The binder covers a surface of the DUF1033 domain-containing protein from Bacillales where exposed aromatic side chains lie between a pair of lysines and a stretch rich in aspartate and cysteine. The binder is a helical miniprotein of 88 residues. All structures and binding effects described here are computed predictions, not experimental findings.

Target sequence: MFEIIYMKADYEPWWQFEGWEQHIIEKHSFENEAEAQSYLEGKLAELRDKFPKEKRKHDKYWAFWSEKEQCFCESCDDDLQIYHGLIWSFR

Starting binder sequence: GPDNMTKKEIKKALKAAKEEGVKEVESGIIKNVATIKQFFERLRGKLPSFIMDKIFATIDKFAPFVSKEKEDVKEFIIKILLHLMKQQ

In silico complex, binder last:
């Protein structure tokens, strides 16, 4: 079972802080690896078109962002960067 | 003691720790997992036990993946501290 997860949070998807699942926007499951890969490639192309910044970690995590998309964290007294995350997962 | 700190006091201490941690990475005092742990050990008298427990649990979780690159070390410290500040 292959999963492609799209999430949006004020941290990159590789941190996986407690409760990170609450930030999932879309989750797609595939039995066929080629179908999962095709979906992932399409989603990567979409996000690369929308966002100027990208980082990849551990072969399975991508973060995309724009410096214009931030949120104020009152308890931090600072703006936090918003990240659009993709996760490749095999179960 | 630190276990009686208010949320406001905890946030202020975490912000100060973040600023100091950035300085120590830039100066080369903090450069790897061992020196990251030493930095946070110095904070035990300044932050509540439950905060310190969360910090070291996070460090242990990510220790195998911590890069020795200065910017990655700095990011690691900043993200731990910002996440805790957000929870206050």
């Amino acid at each position: 079972m292959f999963e492609i997860i799209y999430m949006k949070a004020d941290y990159e998807p590789w941190w996986q802080f407690e409760g990170w699942e609450q930030h999932i926007i879309e989750k797609h499951s595939f039995e066929n690896e080629a179908e999962a890969q095709s979906y992932l490639e399409g989603k990567l192309a979409e996000l690369r078109d929308k966002f100027p910044k990208e980082k990849r970690k551990h072969d399975k995590y991508w973060a995309f962002w724009s410096e214009k998309e931030q949120c104020f964290c009152e308890s931090c007294d600072d703006d936090l960067q918003i990240y659009h995350g993709l996760i490749w997962s095999f179960r | 003691g630190p276990d009686n700190m208010t949320k406001k006091e905890i946030k202020k201490a975490l912000k100060a720790a973040k600023e100091e941690g950035v300085k120590e990475v830039e100066s080369g005092i903090i450069k790897n997992v061992a020196t990251i742990k030493q930095f946070f050990e110095r904070l035990r008298g300044k932050l509540p036990s439950f905060i310190m427990d969360k910090i070291f649990a996070t460090i242990d979780k990510f220790a195998p993946f911590v890069s020795k690159e200065k910017e990655d070390v700095k990011e690691f410290i900043i993200k731990i501290l910002l996440h805790l500040m957000k929870q206050q």

The first design makes the edit H83->D in binder helix 4, where the histidine rests on target F17. The prediction flags it as probably neutral for affinity, so the start remains the parent sequence, the best so far and the base for further edits. Aspartate also meets F17, suggesting that this contact does not require a ring.

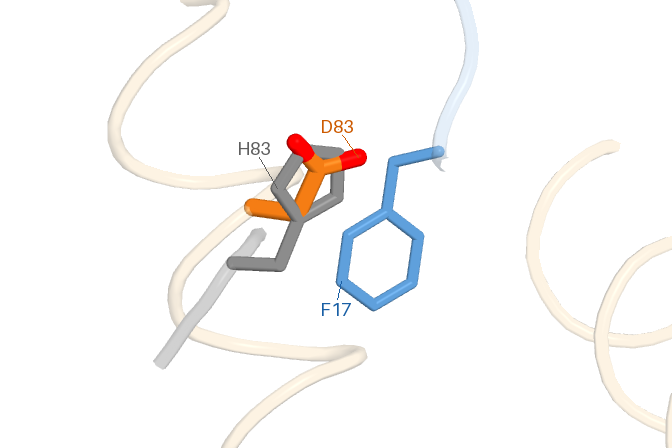
H83->D beside target F17, with the old side chain gray, the new one orange and the target blue. The close-ups each come from a single predicted structure, whose polar contacts are dashed; the text counts only contacts that most of the models share.

K79->V + K86->M replaces two helix 4 lysines. K79 pairs with target E12 and touches W15, while K86 pairs with target D10 and contacts C73 and S75. The variant is predicted to bind worse and is dropped. It cannot be placed reliably on the target, perhaps because two salt bridges disappear together.

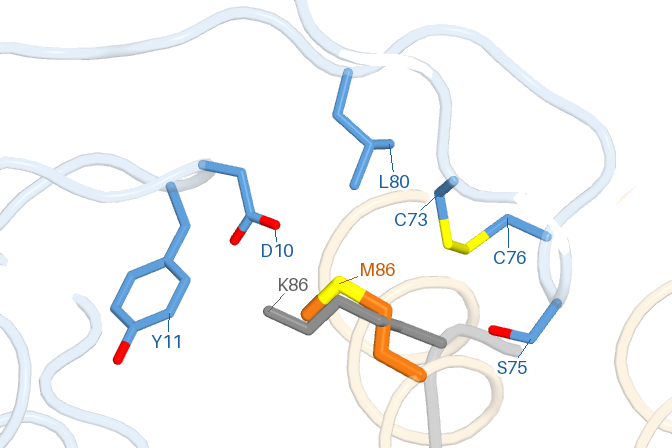
K86->M with target D10, C73, S75 and their neighbors.

Here L82->N is examined, at a helix 4 leucine lying against target L80. Predicted binding is enhanced, and the edit is carried forward. Asparagine contacts target C76, binder E75 no longer sits close to target E12, and binder M85 loses a backbone hydrogen bond to target S75. A smaller, polar side chain may suit this acidic edge.

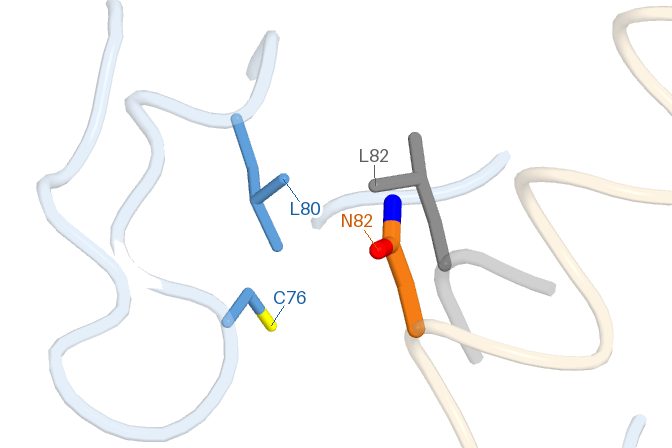
L82->N with target C76 and L80.

F76->Y adds a hydroxyl to a helix 4 ring that leans on target W15. According to the structural model, binding is essentially unaffected, and the parent sequence stands. Tyrosine keeps the contact, so the ring is probably what matters. A salt bridge appearing between binder K18 and target D78 brings no evident benefit.

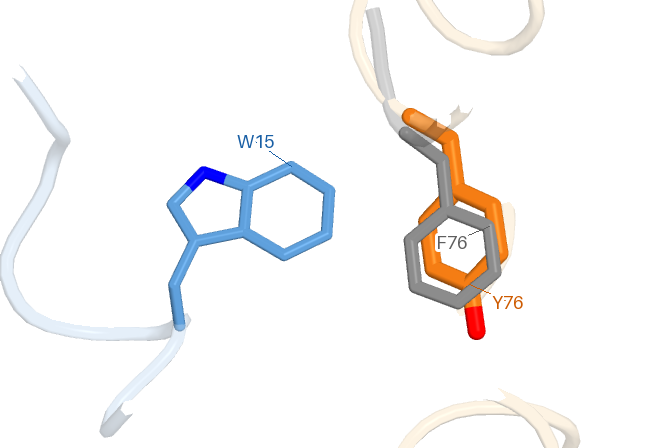
F76->Y with target W15.

K86->N shortens the lysine that pairs with target D10 and lies along C73. The substitution reduces predicted affinity and is discarded. Asparagine still touches C73, but offers D10 only a hydrogen bond. Giving up both charge and reach likely accounts for the loss.

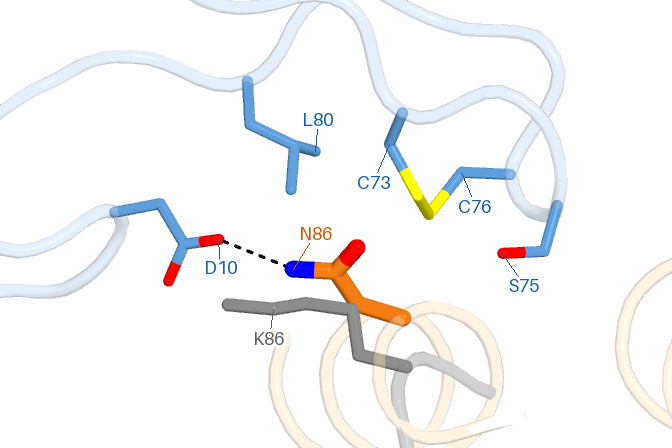
K86->N with target D10, C73 and nearby residues.

F65->M alters a helix 3 phenylalanine that sits against target H58. The model flags a possible affinity gain, and the edit joins the parent sequence. Methionine reaches target W14, W15, H58 and Y61, and its backbone hydrogen-bonds to K57. Binder V66 also meets target W15, and binder K18 pairs with target D78. An aliphatic chain seems to fit this aromatic pocket better than a rigid ring.

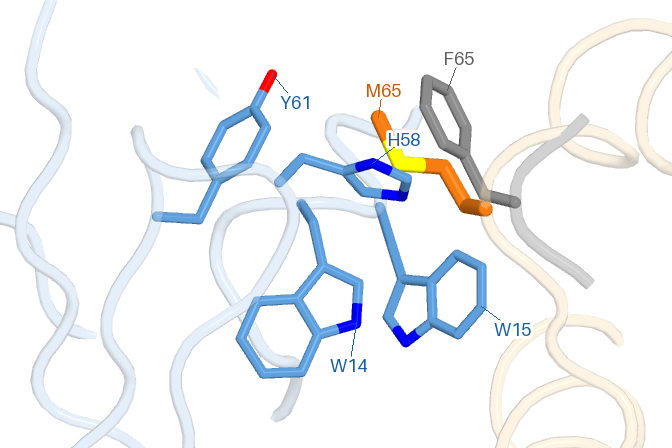
F65->M with target W14, W15, H58 and Y61.

D72->E + I80->M + M85->W changes three helix 4 residues: D72 bridges target K55 and K57, I80 grazes target F17, and M85 touches target C76. The variant is dropped, with far worse predicted binding. M80 settles on F17 and W85 hydrogen-bonds to target S75, but E72 holds only K57. The lost salt bridge or the bulk of tryptophan could be responsible.

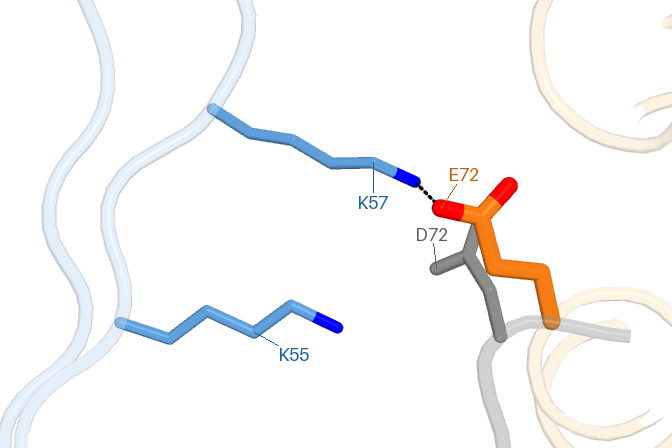
D72->E with target K55 and K57.

The next design examines K11->E + K18->N + M85->Y. In helix 1, K11 touches target S75 and K18 pairs with target D78, while M85 in helix 4 meets target C76. Predicted binding is greatly diminished, and the edits are rejected. No dependable bound arrangement emerges, though making helix 1 less positive plausibly weakens its attraction to the target's aspartates.

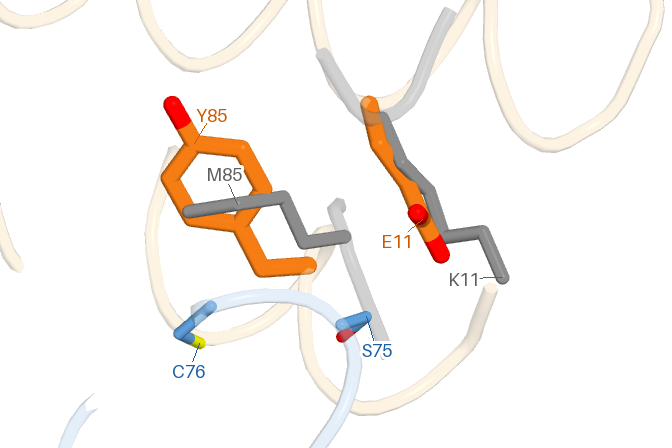
M85->Y and K11->E with target S75 and C76.

K18->N + M65->S replaces the partner of target D78 and the methionine in the aromatic pocket. According to the structural model, binding decreases sharply, so the parent sequence stays. N18 makes no lasting contact, and S65 only brushes target K57 and H58. Binder K15 also loses its salt bridge to target D77. Serine is probably too small and polar for the pocket, although the two edits are not separated.

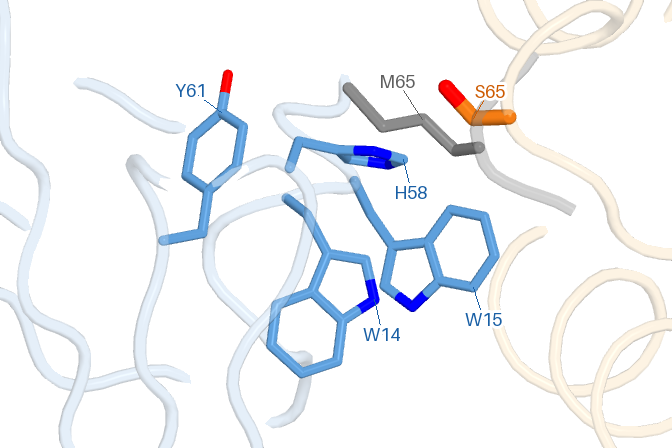
M65->S with target W14, W15, H58 and Y61.

V66->I + I80->M changes a loop valine resting on target W15 and the isoleucine that just reaches target F17. The pair enhances predicted affinity, and both edits are retained. I66 stays on W15, M80 lies more fully against F17, and binder H83 gains a hydrogen bond to the backbone of target E18. Slightly longer hydrophobic chains likely cover the rings better. The earlier setback involving I80->M therefore probably arose from its companion edits.

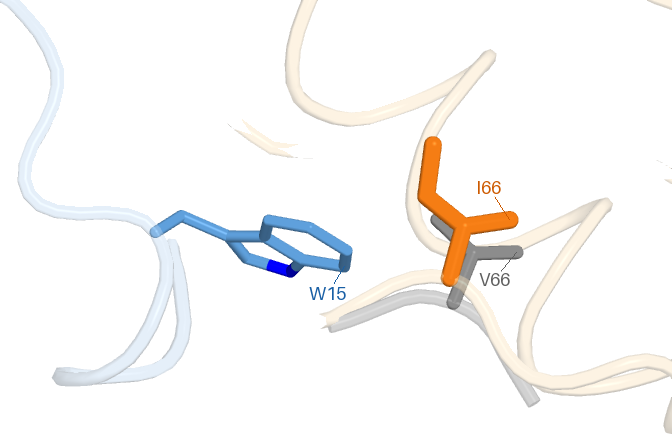
V66->I with target W15.

M65->L puts a branched chain where methionine contacts target W14, H58 and Y61 and bonds to K57. It is flagged as making little difference to predicted affinity, and methionine stays. Leucine contacts only H58, which suggests that aliphatic character matters more here than reaching every wall of the pocket.

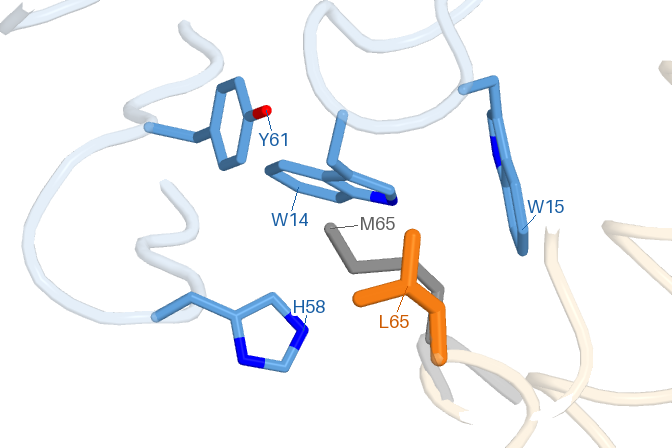
M65->L with target W14, W15, H58 and Y61.

M65->V + K86->Q edits the same methionine and the lysine paired with target D10. The variant shows no clear predicted gain or loss and is not adopted. Valine touches target H58, while glutamine hydrogen-bonds to D10 and contacts target C73 and C76. Being longer than asparagine, glutamine may stand in for lysine more easily.

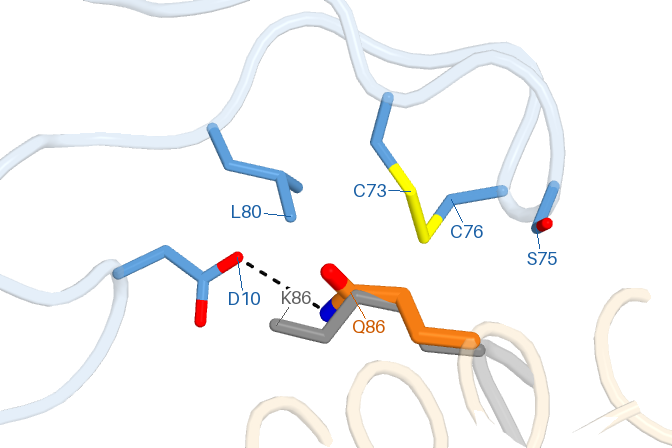
K86->Q with target D10, C73, C76 and their neighbors.

Here K11->S + K15->N + N82->M is examined. K11 touches target S75, K15 pairs with target D77, and N82 sits against target C76 and L80. Computed binding falls steeply, and the design is set aside. S11 bonds to the S75 backbone and M82 keeps C76, but N15 loses hold of the target, and the bridge from binder K18 to target D78 disappears. Lost charge pairing is a likely cause, and a larger nonpolar residue at 82 may contribute.

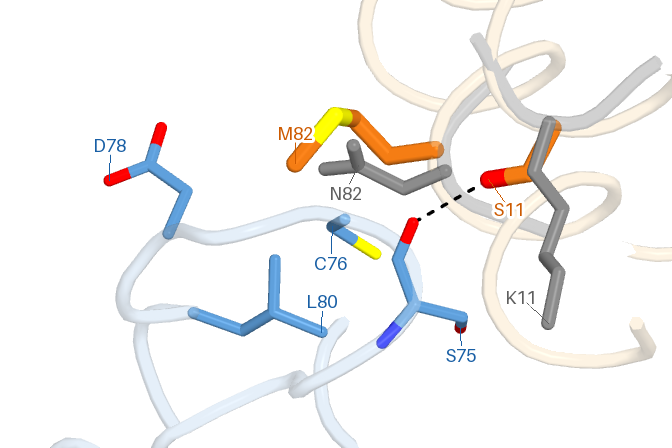
N82->M and K11->S with target S75, C76, D78 and L80.

F62->N replaces a helix 3 ring spanning target W15, Q16 and F17. According to the structural model, binding increases, and this design becomes the parent sequence. Asparagine touches W15 and hydrogen-bonds to its backbone. Binder K54 gains a salt bridge to target E18, while binder K18 loses its own to target D78. The gain may reflect the new polar contacts or simply relief from crowding.

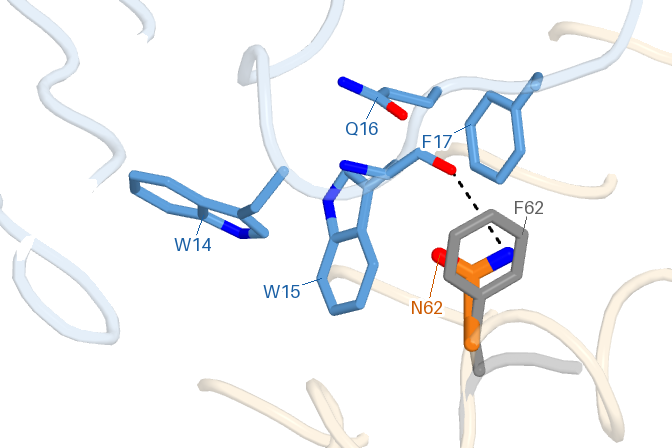
F62->N with target W14, W15, Q16 and F17.

K11->R keeps a positive charge on the helix 1 residue next to target S75. The substitution is about neutral for predicted affinity and is not kept. Arginine makes the same contact, and binder K18 again pairs with target D78. Either long, basic side chain appears to serve.

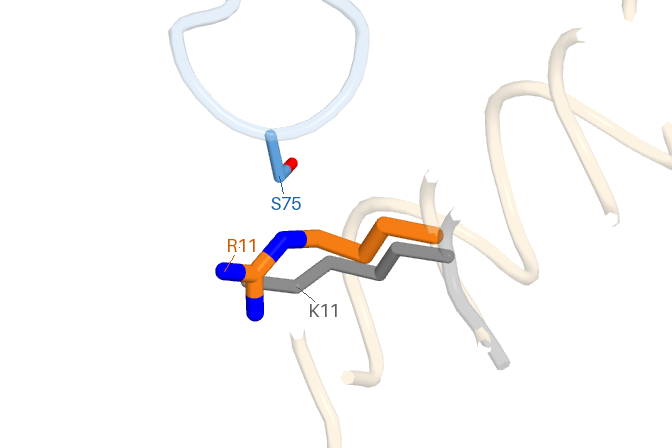
K11->R with target S75.

I66->W + K79->I changes the loop residue on target W15 and a lysine that contacts target Y11 and F17, pairs with E12 and hydrogen-bonds to Y83. The model flags a possible affinity loss, and the parent sequence is unchanged. I79 rests on target Y11, W15 and F17 without the polar bonds. W66 leaves W15 and only skims target K57, to which binder M65 loses its backbone bond. Tryptophan may be too large for this loop position, though its effect is not isolated.

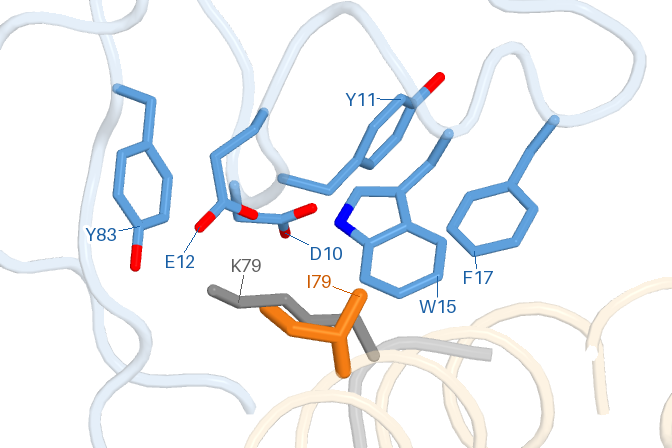
K79->I with target Y11, E12, W15, F17 and Y83.

D72->Q + M80->L + H83->K edits the partner of target K55 and K57 along with two residues on target F17, of which H83 also bonds to the target E18 backbone. The variant is expected to bind worse and is dropped. K83 preserves the histidine's contacts, but Q72 trades both salt bridges for contact with target W15, and L80 scarcely reaches F17. Those last two changes are the likelier causes.

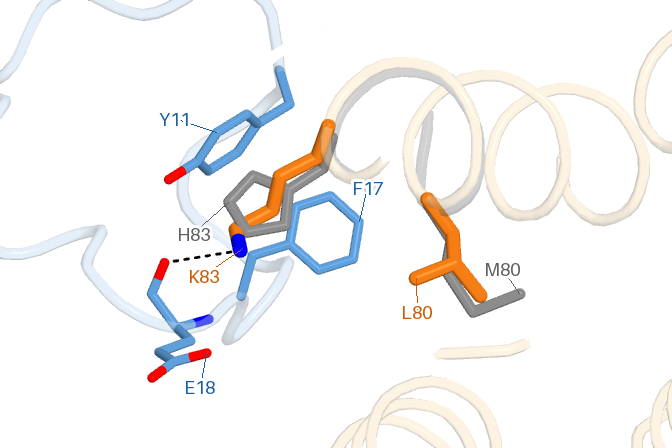
H83->K and M80->L with target Y11, F17 and E18.

Here N62->A + E75->Q + K79->G is examined. N62 bonds to the backbone of target W15, E75 lies near the like-charged target E12, and K79 engages target Y11, E12, F17 and Y83. Predicted binding is enhanced, and all three edits are kept. A62 and G79 make only faint contact, while Q75 lies against E12 and hydrogen-bonds to Y83. Binder K18 and E69 gain salt bridges to target D78 and K55, respectively. Removing the repulsion at 75 may make the lysine dispensable, but no single edit can be credited.

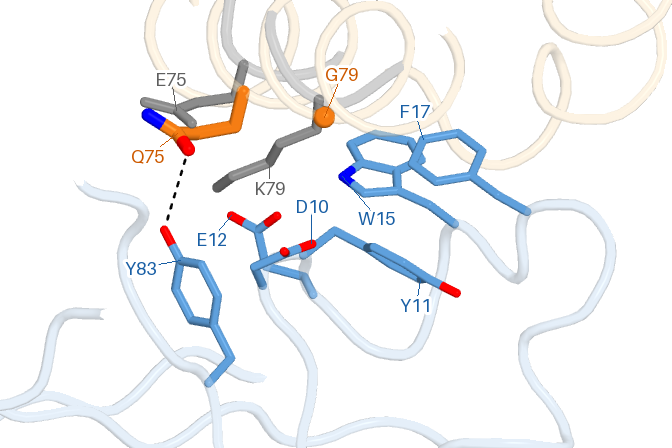
K79->G and E75->Q with target Y11, E12, F17, Y83 and their neighbors.

D72->A + F76->T + K86->E changes the aspartate bridging target K55 and K57, the ring on target W15 and F17, and the lysine paired with target D10. The substitutions greatly reduce predicted affinity and are discarded. The model finds no trustworthy complex, plausibly because salt bridges and aromatic packing are removed while a negative charge is placed near D10.

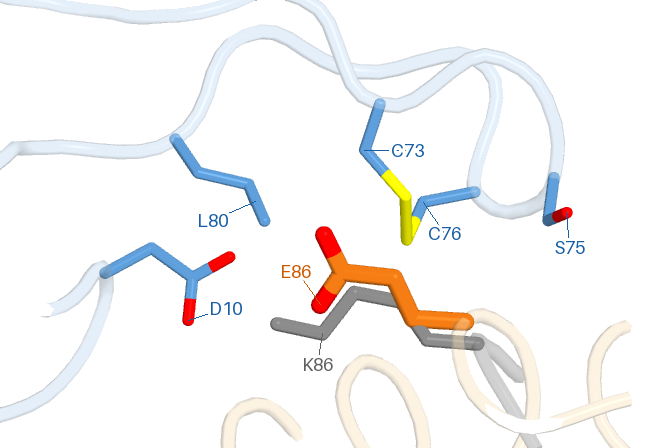
K86->E with target D10, C73 and nearby residues.

The best design overall carries F62->A + F65->M + V66->I + E75->Q + K79->G + I80->M + L82->N. It is predicted to bind far better than the start, and its interface is modelled with confidence.

Final binder sequence: GPDNMTKKEIKKALKAAKEEGVKEVESGIIKNVATIKQFFERLRGKLPSFIMDKIFATIDKAAPMISKEKEDVKQFIIGMLNHLMKQQ

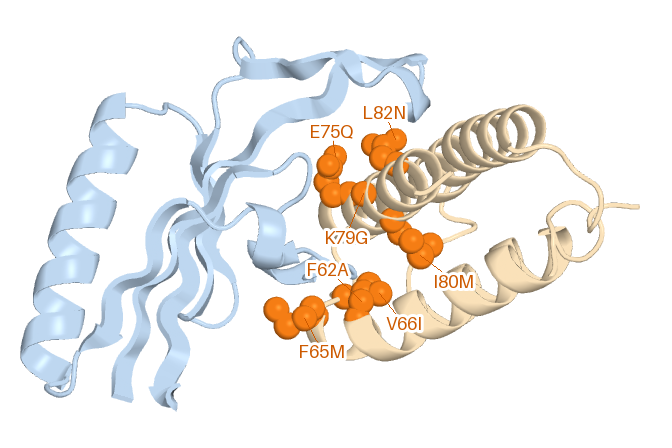
The final complex, with the target pale blue, the binder pale orange and the side chains that differ from the start as orange spheres.

The predictions favor a binder that covers target W15, F17 and the pocket beside H58 with moderately sized hydrophobic groups. On the binder, this means an aliphatic residue at 65, a phenylalanine or tyrosine at 76, and isoleucine at 66 together with methionine at 80. Around this center they favor complementary charges: binder D72 facing target K55 and K57, binder K15 and K18 facing target D77 and D78, and lysine, or possibly glutamine, at 86 facing target D10. They also favor a small residue at 62, asparagine at 82, and neutral glutamine at 75 alongside glycine at 79. Phenylalanine at 62 or 65 and asparagine at 86 are disfavored individually. Combined edits further argue against serine at 65, bulky aromatics at 66 or 85, replacing the aspartate at 72, an acid at 86, and stripping positive charge from helix 1.